# A nanobody against a Uma2 family endonuclease, change by change

The target is a Uma2 family endonuclease from Hymenobacter.

Target sequence: MSDSNAGFTLANGAVRSPDASWVSAGRWNALTAAQQDKFAQVCPEFVVEMRSKTDSLRVLPEKMKEYRQNGALLGWLLSCDDERAYIFRAGQEGYETLEGFNRELAGEAVLPGLRVDLRKLR

Starting nanobody, with residues numbered sequentially along the chain: QVQLQESGGGLVQAGGSLRLSCAVSGSSGSLLTADWYRQAPGKQRELVASLLINGRSAYADSVKGRFTITRDNAKNTVYLQMNSLKPEDTAVYYCHAVFLHVSGRLSFGSYWGQGTQVTVSS

Folding the sequences together gives this model.
């Protein structure tokens, strides 16, 4: 289950609204109806944040690490103005930096077979 | 806009078979997951079968070995083959799909069909 600009209550108590998110049927259906309501009490497995030109590169990576610490398996921080992508993966402390949007990003184990052409974000 | 239309429901005797179809139209995105849910009168909607973009499937224990979810990419249609039907399979069956849309931004859309009645007589 997913929705653009959906809000979530993370295990650490933070309420976050990623620019795009994907919650598996498994995580979603493990919630009660009350927990699904309003700001669902779940962390999405997959999270995307789109950086604007004025956003701090310091603040947004910490937000992505927070998602990972609270259960996200894969996170993309996309800086379309300078065509950089930052890939955050569960089980890693850092992140991968990719330069240039003449490429595809993969959904990896979270969304196997998903490939997104970054040229469509230009 | 994405639309899902179920068909193939009806009345069938116990031990019989039905194939449900979920025709997908209006899509400009990538289908990430397709699911079948069912809801019997007075009961909560429950997940029956799920199919990921890579073809991996999962089933509720109550239908394992009897139901098979498949997709025909050329016809943009998802199927649920239901064999060895039992009266307890009587329910409205709903198709559900999650799409990834890319149009300057990334977003996920969740879509439901209107449902098709399956009635299994003893």
């Amino acid at each position: 289950m997913s929705d653009s600009n959906a809000g979530f209550t993370l295990a650490n108590g933070a309420v976050r609204s990623p620019d795009a998110s994907w919650v598996s049927a498994g995580r979603w259906n493990a919630l009660t109806a009350a927990q699904q309501d309003k700001f669902a009490q779940v962390c999405p497995e997959f999270v995307v944040e789109m950086r604007s030109k004025t956003d701090s590169l310091r603040v947004l990576p910490e937000k992505m690490k927070e998602y990972r610490q609270n259960g996200a398996l894969l996170g993309w921080l996309l800086s379309c103005d300078d065509e950089r992508a930052y890939i955050f993966r569960a089980g890693q402390e850092g992140y991968e930096t990719l330069e240039g949007f003449n490429r595809e990003l993969a959904g990896e184990a979270v969304l196997p077979g998903l490939r997104v052409d970054l040229r469509k974000l230009r | 806009q994405v639309q899902l239309q179920e068909s193939g429901g009806g009345l069938v005797q116990a031990g019989g078979s039905l194939r449900l179809s979920c025709a997908v139209s209006g899509s400009s995105g990538s289908l990430l997951t397709a699911d079948w849910y069912r809801q019997a009168p007075g009961k909560q909607r429950e997940l029956v079968a799920s199919l990921l973009i890579n073809g991996r499937s999962a089933y509720a224990d109550s239908v394992k070995g009897r139901f098979t979810i498949t997709r025909d990419n050329a016809k943009n249609t998802v199927y649920l083959q239901m064999n060895s039907l039992k009266p307890e399979d009587t329910a409205v069956y709903y198709c559900h799909a999650v799409f990834l849309h890319v149009s300057g931004r990334l977003s996920f859309g969740s879509y439901w069909g209107q449902g098709t009645q399956v009635t299994v007589s003893s």

Every structure, contact and binding effect described here is a model's prediction and should not be read as an experimental finding.

## Gly109 to Asp

The first candidate changes Gly109, in CDR3, to Asp. The change is predicted to be beneficial relative to the starting sequence, so it is carried forward. In the parent sequence, Gly109 lightly touches the target's Ser2, near its N-terminus. Asp109 makes an equally slight contact with the target's Asp3. Elsewhere, the binder's Val102 gains a hydrophobic contact with the target's Val116, while Trp112 gives up its contact with the target's Met1. Two acidic side chains near each other would not normally attract, so the local contacts do not explain the improvement.

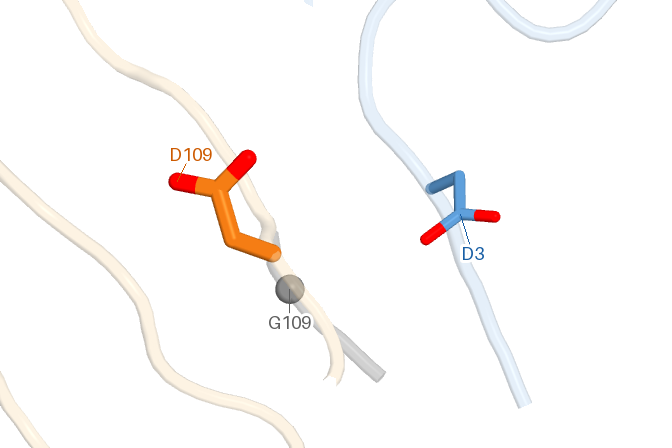
Gly109 to Asp, with the old side chain in gray, the new one in orange and the target's Asp3 in blue. Dashes in these pictures mark polar contacts in a single prediction; the discussion ignores those that don't recur across predictions.

## Ser103 to Lys

This candidate changes Ser103, also in CDR3, to Lys. Predicted binding is essentially unchanged, and the parent sequence keeps its Ser. Ser103 sits at the edge of the interface, in slight contact with the target's Lys120, and Lys103 touches the same residue just as lightly. The new side chain is longer and positively charged, but it faces another positive charge, which probably gives it little to gain here.

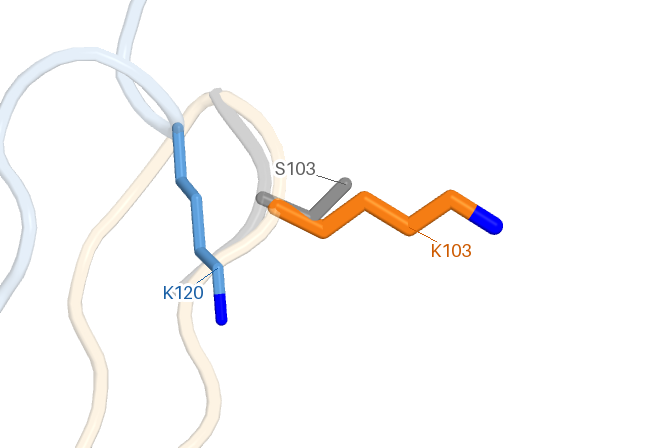
Ser103 to Lys, shown beside the target's Lys120.

## Phe108 to Tyr

Here Phe108, in CDR3, becomes Tyr. The change is computed to be strongly unfavorable, and Phe108 stays. In the parent sequence, the Phe108 ring lies against the target's Ser2, Ser21, Trp22 and Phe46, while its backbone hydrogen-bonds with the target's Ser4. With Tyr108, the model no longer places the binder with confidence, so there are no new contacts to compare. Tyr keeps the aromatic ring but adds a polar hydroxyl, which may be poorly suited to this largely hydrophobic patch.

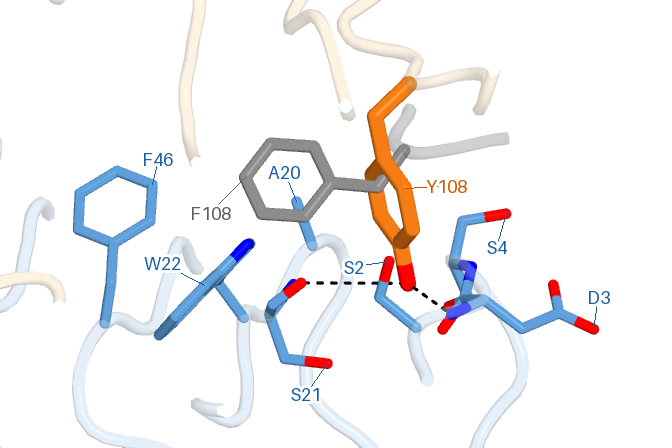
Phe108 to Tyr, with the target's Ser2, Asp3, Ser4, Ala20, Ser21, Trp22 and Phe46.

## Ser107 to His

This candidate changes Ser107, the CDR3 neighbor of Phe108, to His. It is expected to hurt binding badly, and the parent sequence stands. Ser107 makes only a slight contact with the target's Ser4. Once His replaces it, the model gives no reliable placement for the complex. Ser is small and His much bulkier, so a lack of room at this position is a plausible cause.

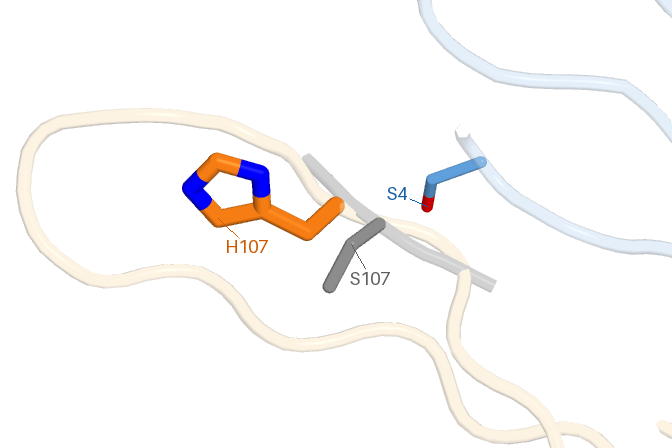
Ser107 to His, near the target's Ser4.

## Ser30 to Phe

The change is Ser30, in CDR1, to Phe. Predicted binding is reduced, and Ser30 is retained. Ser30 has no lasting contact with the target in the parent sequence. Phe30 does acquire one, a hydrophobic contact with the target's Leu114. That contact would ordinarily look helpful, so the contacts do not explain the loss. The case shows that an added contact need not bring a predicted gain.

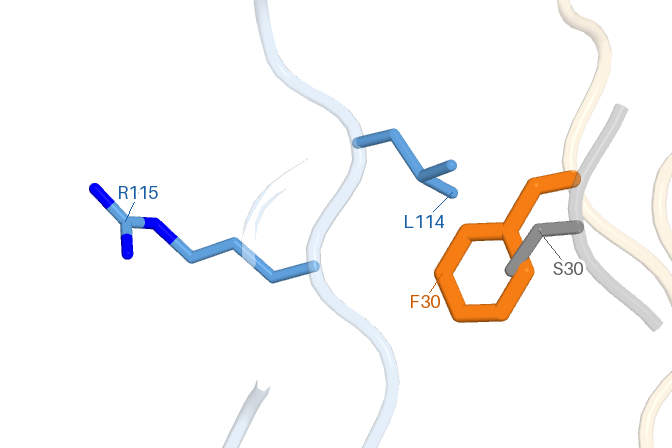
Ser30 to Phe, with the target's Leu114 and Arg115.

## Ser107 to Gln

Position 107 is changed again, this time from Ser to Gln. The change is predicted to be deleterious, though less severely than His, and Ser107 remains. Gln107 loses the slight contact with the target's Ser4 and finds no steady replacement. Nearby, the binder's Leu106 gains a contact with the target's Val116, which does not rescue the candidate. Like His, Gln is larger than Ser, so both results fit the idea that this position favors a small side chain.

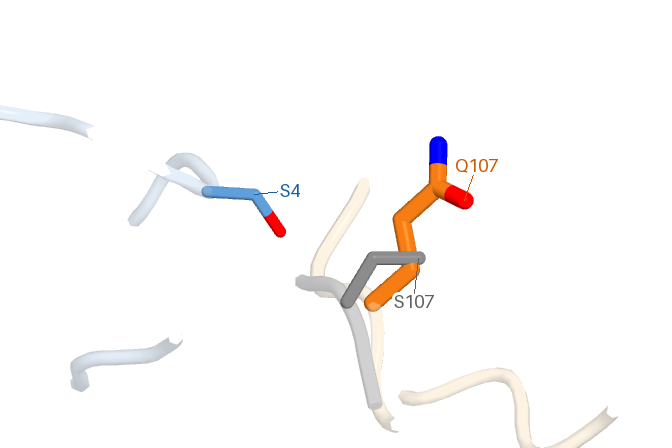
Ser107 to Gln, near the target's Ser4.

## Leu106 to Ile

This candidate changes Leu106, in CDR3, to Ile. Predicted binding is improved, and Ile106 joins Asp109 in the parent sequence. Leu106 rests against the target's Trp76. Ile106 keeps that contact and adds one with the target's Leu121, although the binder's Leu100 loses its contact with the target's Leu114. Leu and Ile are equally hydrophobic in broad terms and the same size, so the difference probably lies in shape: Ile branches closer to the backbone and may fit this greasy surface better.

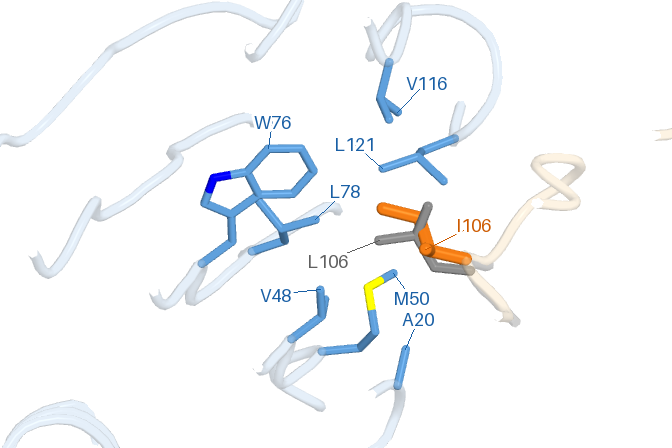
Leu106 to Ile, with the target's Ala20, Val48, Met50, Trp76, Leu78, Val116 and Leu121.

## Leu52 to Ala

Leu52, in CDR2, is shortened to Ala. The change is computed to be strongly unfavorable, and Leu52 is kept. Neither Leu52 nor Ala52 has a steady contact with the target, and the binder's Leu100 even regains its contact with the target's Leu114. The interface contacts therefore offer no explanation. One possibility is that the larger Leu helps support the binder's own loop.

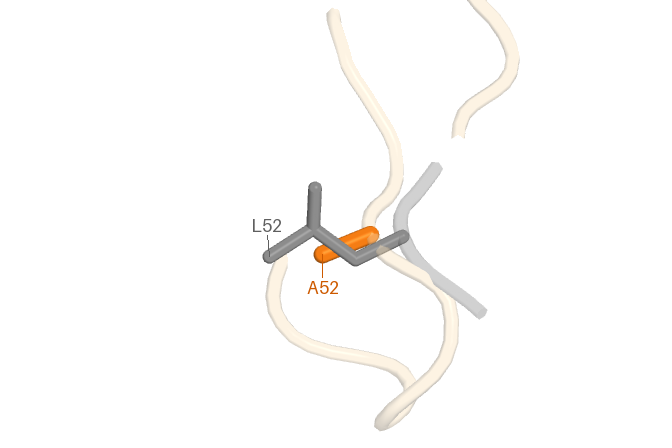
Leu52 to Ala, with no target residue close enough to be drawn.

## Ser110 to Pro

The next change is Ser110, in CDR3, to Pro. It is predicted to be neutral, and the parent sequence keeps Ser. The Ser110 side chain hydrogen-bonds to the backbone of the target's Ser2. Pro110 cannot replace that bond with its side chain, but it packs against the target's Asp3. Further away, the binder's Leu47 gains contact with the target's Ala25, and both Leu100 and Ile106 gain contact with the target's Val116. These hydrophobic gains may offset the lost hydrogen bond.

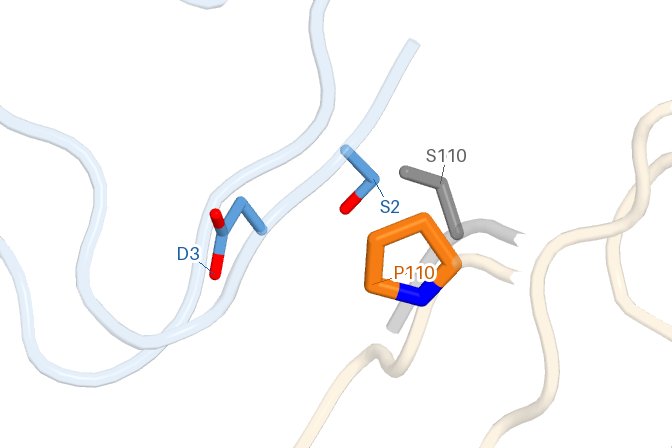
Ser110 to Pro, with the target's Ser2 and Asp3.

## Asn54 to Leu

Asn54, in CDR2, is changed to Leu. The change is expected to hurt binding severely, and Asn54 stays. In the parent sequence, Asn54 lies against the target's Pro112. With Leu54, the model finds no dependable placement for the binder. A hydrophobic side chain might be expected to suit Pro, so the known contact does not account for the result.

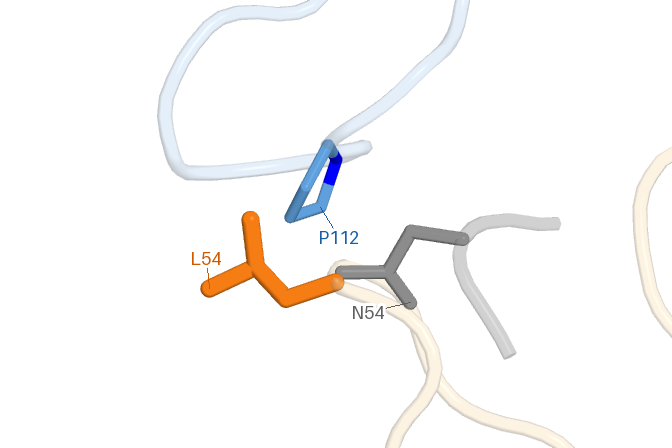
Asn54 to Leu, with the variant laid onto the parent's pose beside the target's Pro112.

## Phe108 to Val

Position 108 is revisited, with Phe changed to Val. The change is predicted to be strongly beneficial, and Val108 enters the parent sequence alongside Asp109 and Ile106. Phe108 packs against the target's Ser21, Trp22 and Phe46 and shares a backbone hydrogen bond with Ser4. Val108 gives up most of this, resting instead on the target's Ala20 and Ser21.

Other parts of the binder gain: Leu32 packs against the target's Trp22, Thr33 hydrogen-bonds to Trp22, and Leu47 contacts the target's Asn29. Ile53 loses its contact with the target's Gly113. The smaller Val may leave room for CDR1 to engage Trp22.

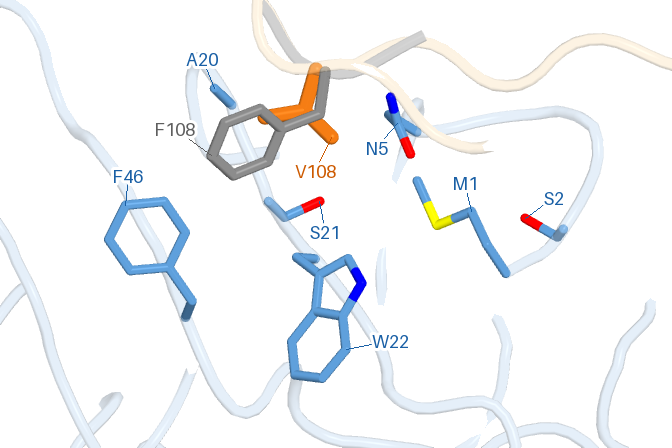
Phe108 to Val, with the target's Met1, Ser2, Asn5, Ala20, Ser21, Trp22 and Phe46.

## Leu52 to Ala, in the Val108 parent

The same CDR2 change, Leu52 to Ala, is now made beside Val108. It is again computed to be strongly unfavorable, and Leu52 remains. This time Leu52 packs against the target's Trp22, and Ala52 does not reach it. The binder's Leu47 also loses its contact with the target's Asn29. Losing hydrophobic contact may contribute, but Ala was just as poorly predicted when Leu52 had no steady contact to lose, so this cannot be the whole explanation.

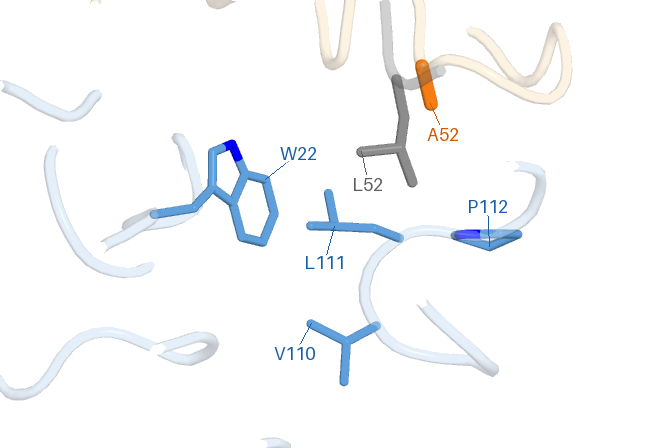
Leu52 to Ala in the Val108 parent, with the target's Trp22, Val110, Leu111 and Pro112.

## Val108 to Leu

This candidate changes Val108 to Leu. Predicted binding is greatly reduced, and Val108 is kept. Leu108 still contacts the target's Ala20 and exchanges Ser21 for Phe46. Ile53 regains the target's Gly113, but the contacts of Leu32 and Thr33 with the target's Trp22 disappear, as does that of Leu47 with Asn29. Leu is hydrophobic but slightly larger than Val, which suggests that size matters here as well as greasiness.

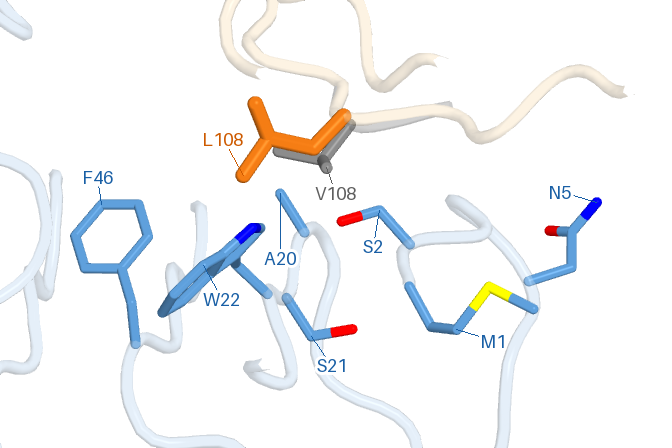
Val108 to Leu, with the target's Met1, Ser2, Asn5, Ala20, Ser21, Trp22 and Phe46.

## Val108 to Gln

Val108 is now changed to Gln. The change is predicted to be strongly deleterious, and Val108 stays. Locally, Gln108 looks well connected: its backbone hydrogen-bonds to the target's Ser4, its side chain hydrogen-bonds to the backbone of Ser21, and it packs against Ser4. Ile106 also gains contact with the target's Met50. Yet Thr33 loses its hydrogen bond to Trp22, Tyr37 loses its own to Asn29, and Leu47 no longer contacts Asn29. A larger, polar side chain seems a poor exchange for compact, hydrophobic Val.

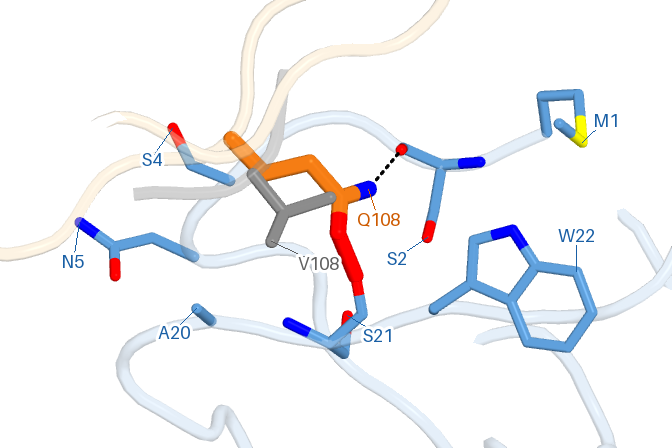
Val108 to Gln, with the target's Met1, Ser2, Ser4, Asn5, Ala20, Ser21 and Trp22.

## Gly104 to Glu

Gly104, in CDR3, is changed to Glu. Predicted binding is about the same, and the parent sequence keeps Gly. Gly104 shares a backbone-to-backbone hydrogen bond with the target's Lys120. Glu104 loses it and only lightly touches the target's Met50 and Leu121. Glu could in principle attract Lys, but no such contact appears, and the contacts do not show what makes up for the lost bond.

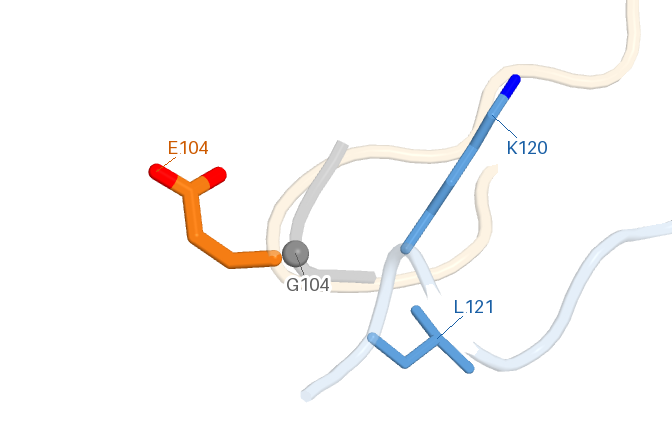
Gly104 to Glu, with the target's Lys120 and Leu121.

## The resulting design

The best design overall carries Asp109, Ile106 and Val108, and its predicted binding is far better than that of the starting sequence.

Final nanobody: QVQLQESGGGLVQAGGSLRLSCAVSGSSGSLLTADWYRQAPGKQRELVASLLINGRSAYADSVKGRFTITRDNAKNTVYLQMNSLKPEDTAVYYCHAVFLHVSGRISVDSYWGQGTQVTVSS

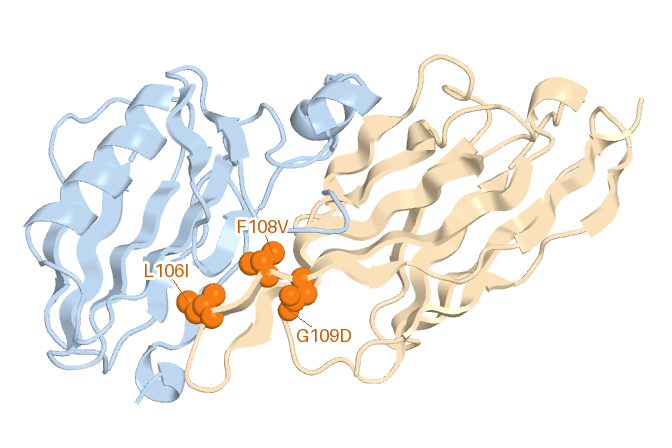
The whole final complex, with the target in pale blue, the binder in pale orange and the side chains that differ from the start as orange spheres.

## What this target wants from a binder

The predictions favor a mostly hydrophobic CDR3 surface. Position 108 is the most telling: compact Val is preferred over Phe and Leu, and polar Tyr and Gln also fare badly against their parents. Position 106 favors branched, hydrophobic Ile beside the target's Trp76 and Leu121. Val102 and Leu100 add hydrophobic contacts, though neither was varied.

Around this core, Leu32 and Thr33 in CDR1 engage the target's Trp22, and Tyr37 hydrogen-bonds to Asn29. In CDR2, the predictions favor keeping Leu52 and Asn54, even though contacts do not fully explain why. Position 107 favors small Ser over His or Gln. Asp is favored over Gly at 109, for reasons that remain unclear.

Positions 103, 104 and 110 tolerate the single changes tried. What the predictions advise against is bulk or polarity at 108, bulk at 107, and judging a change only by the contacts it adds: Phe30 and Gln108 both gain contacts while predicted binding falls.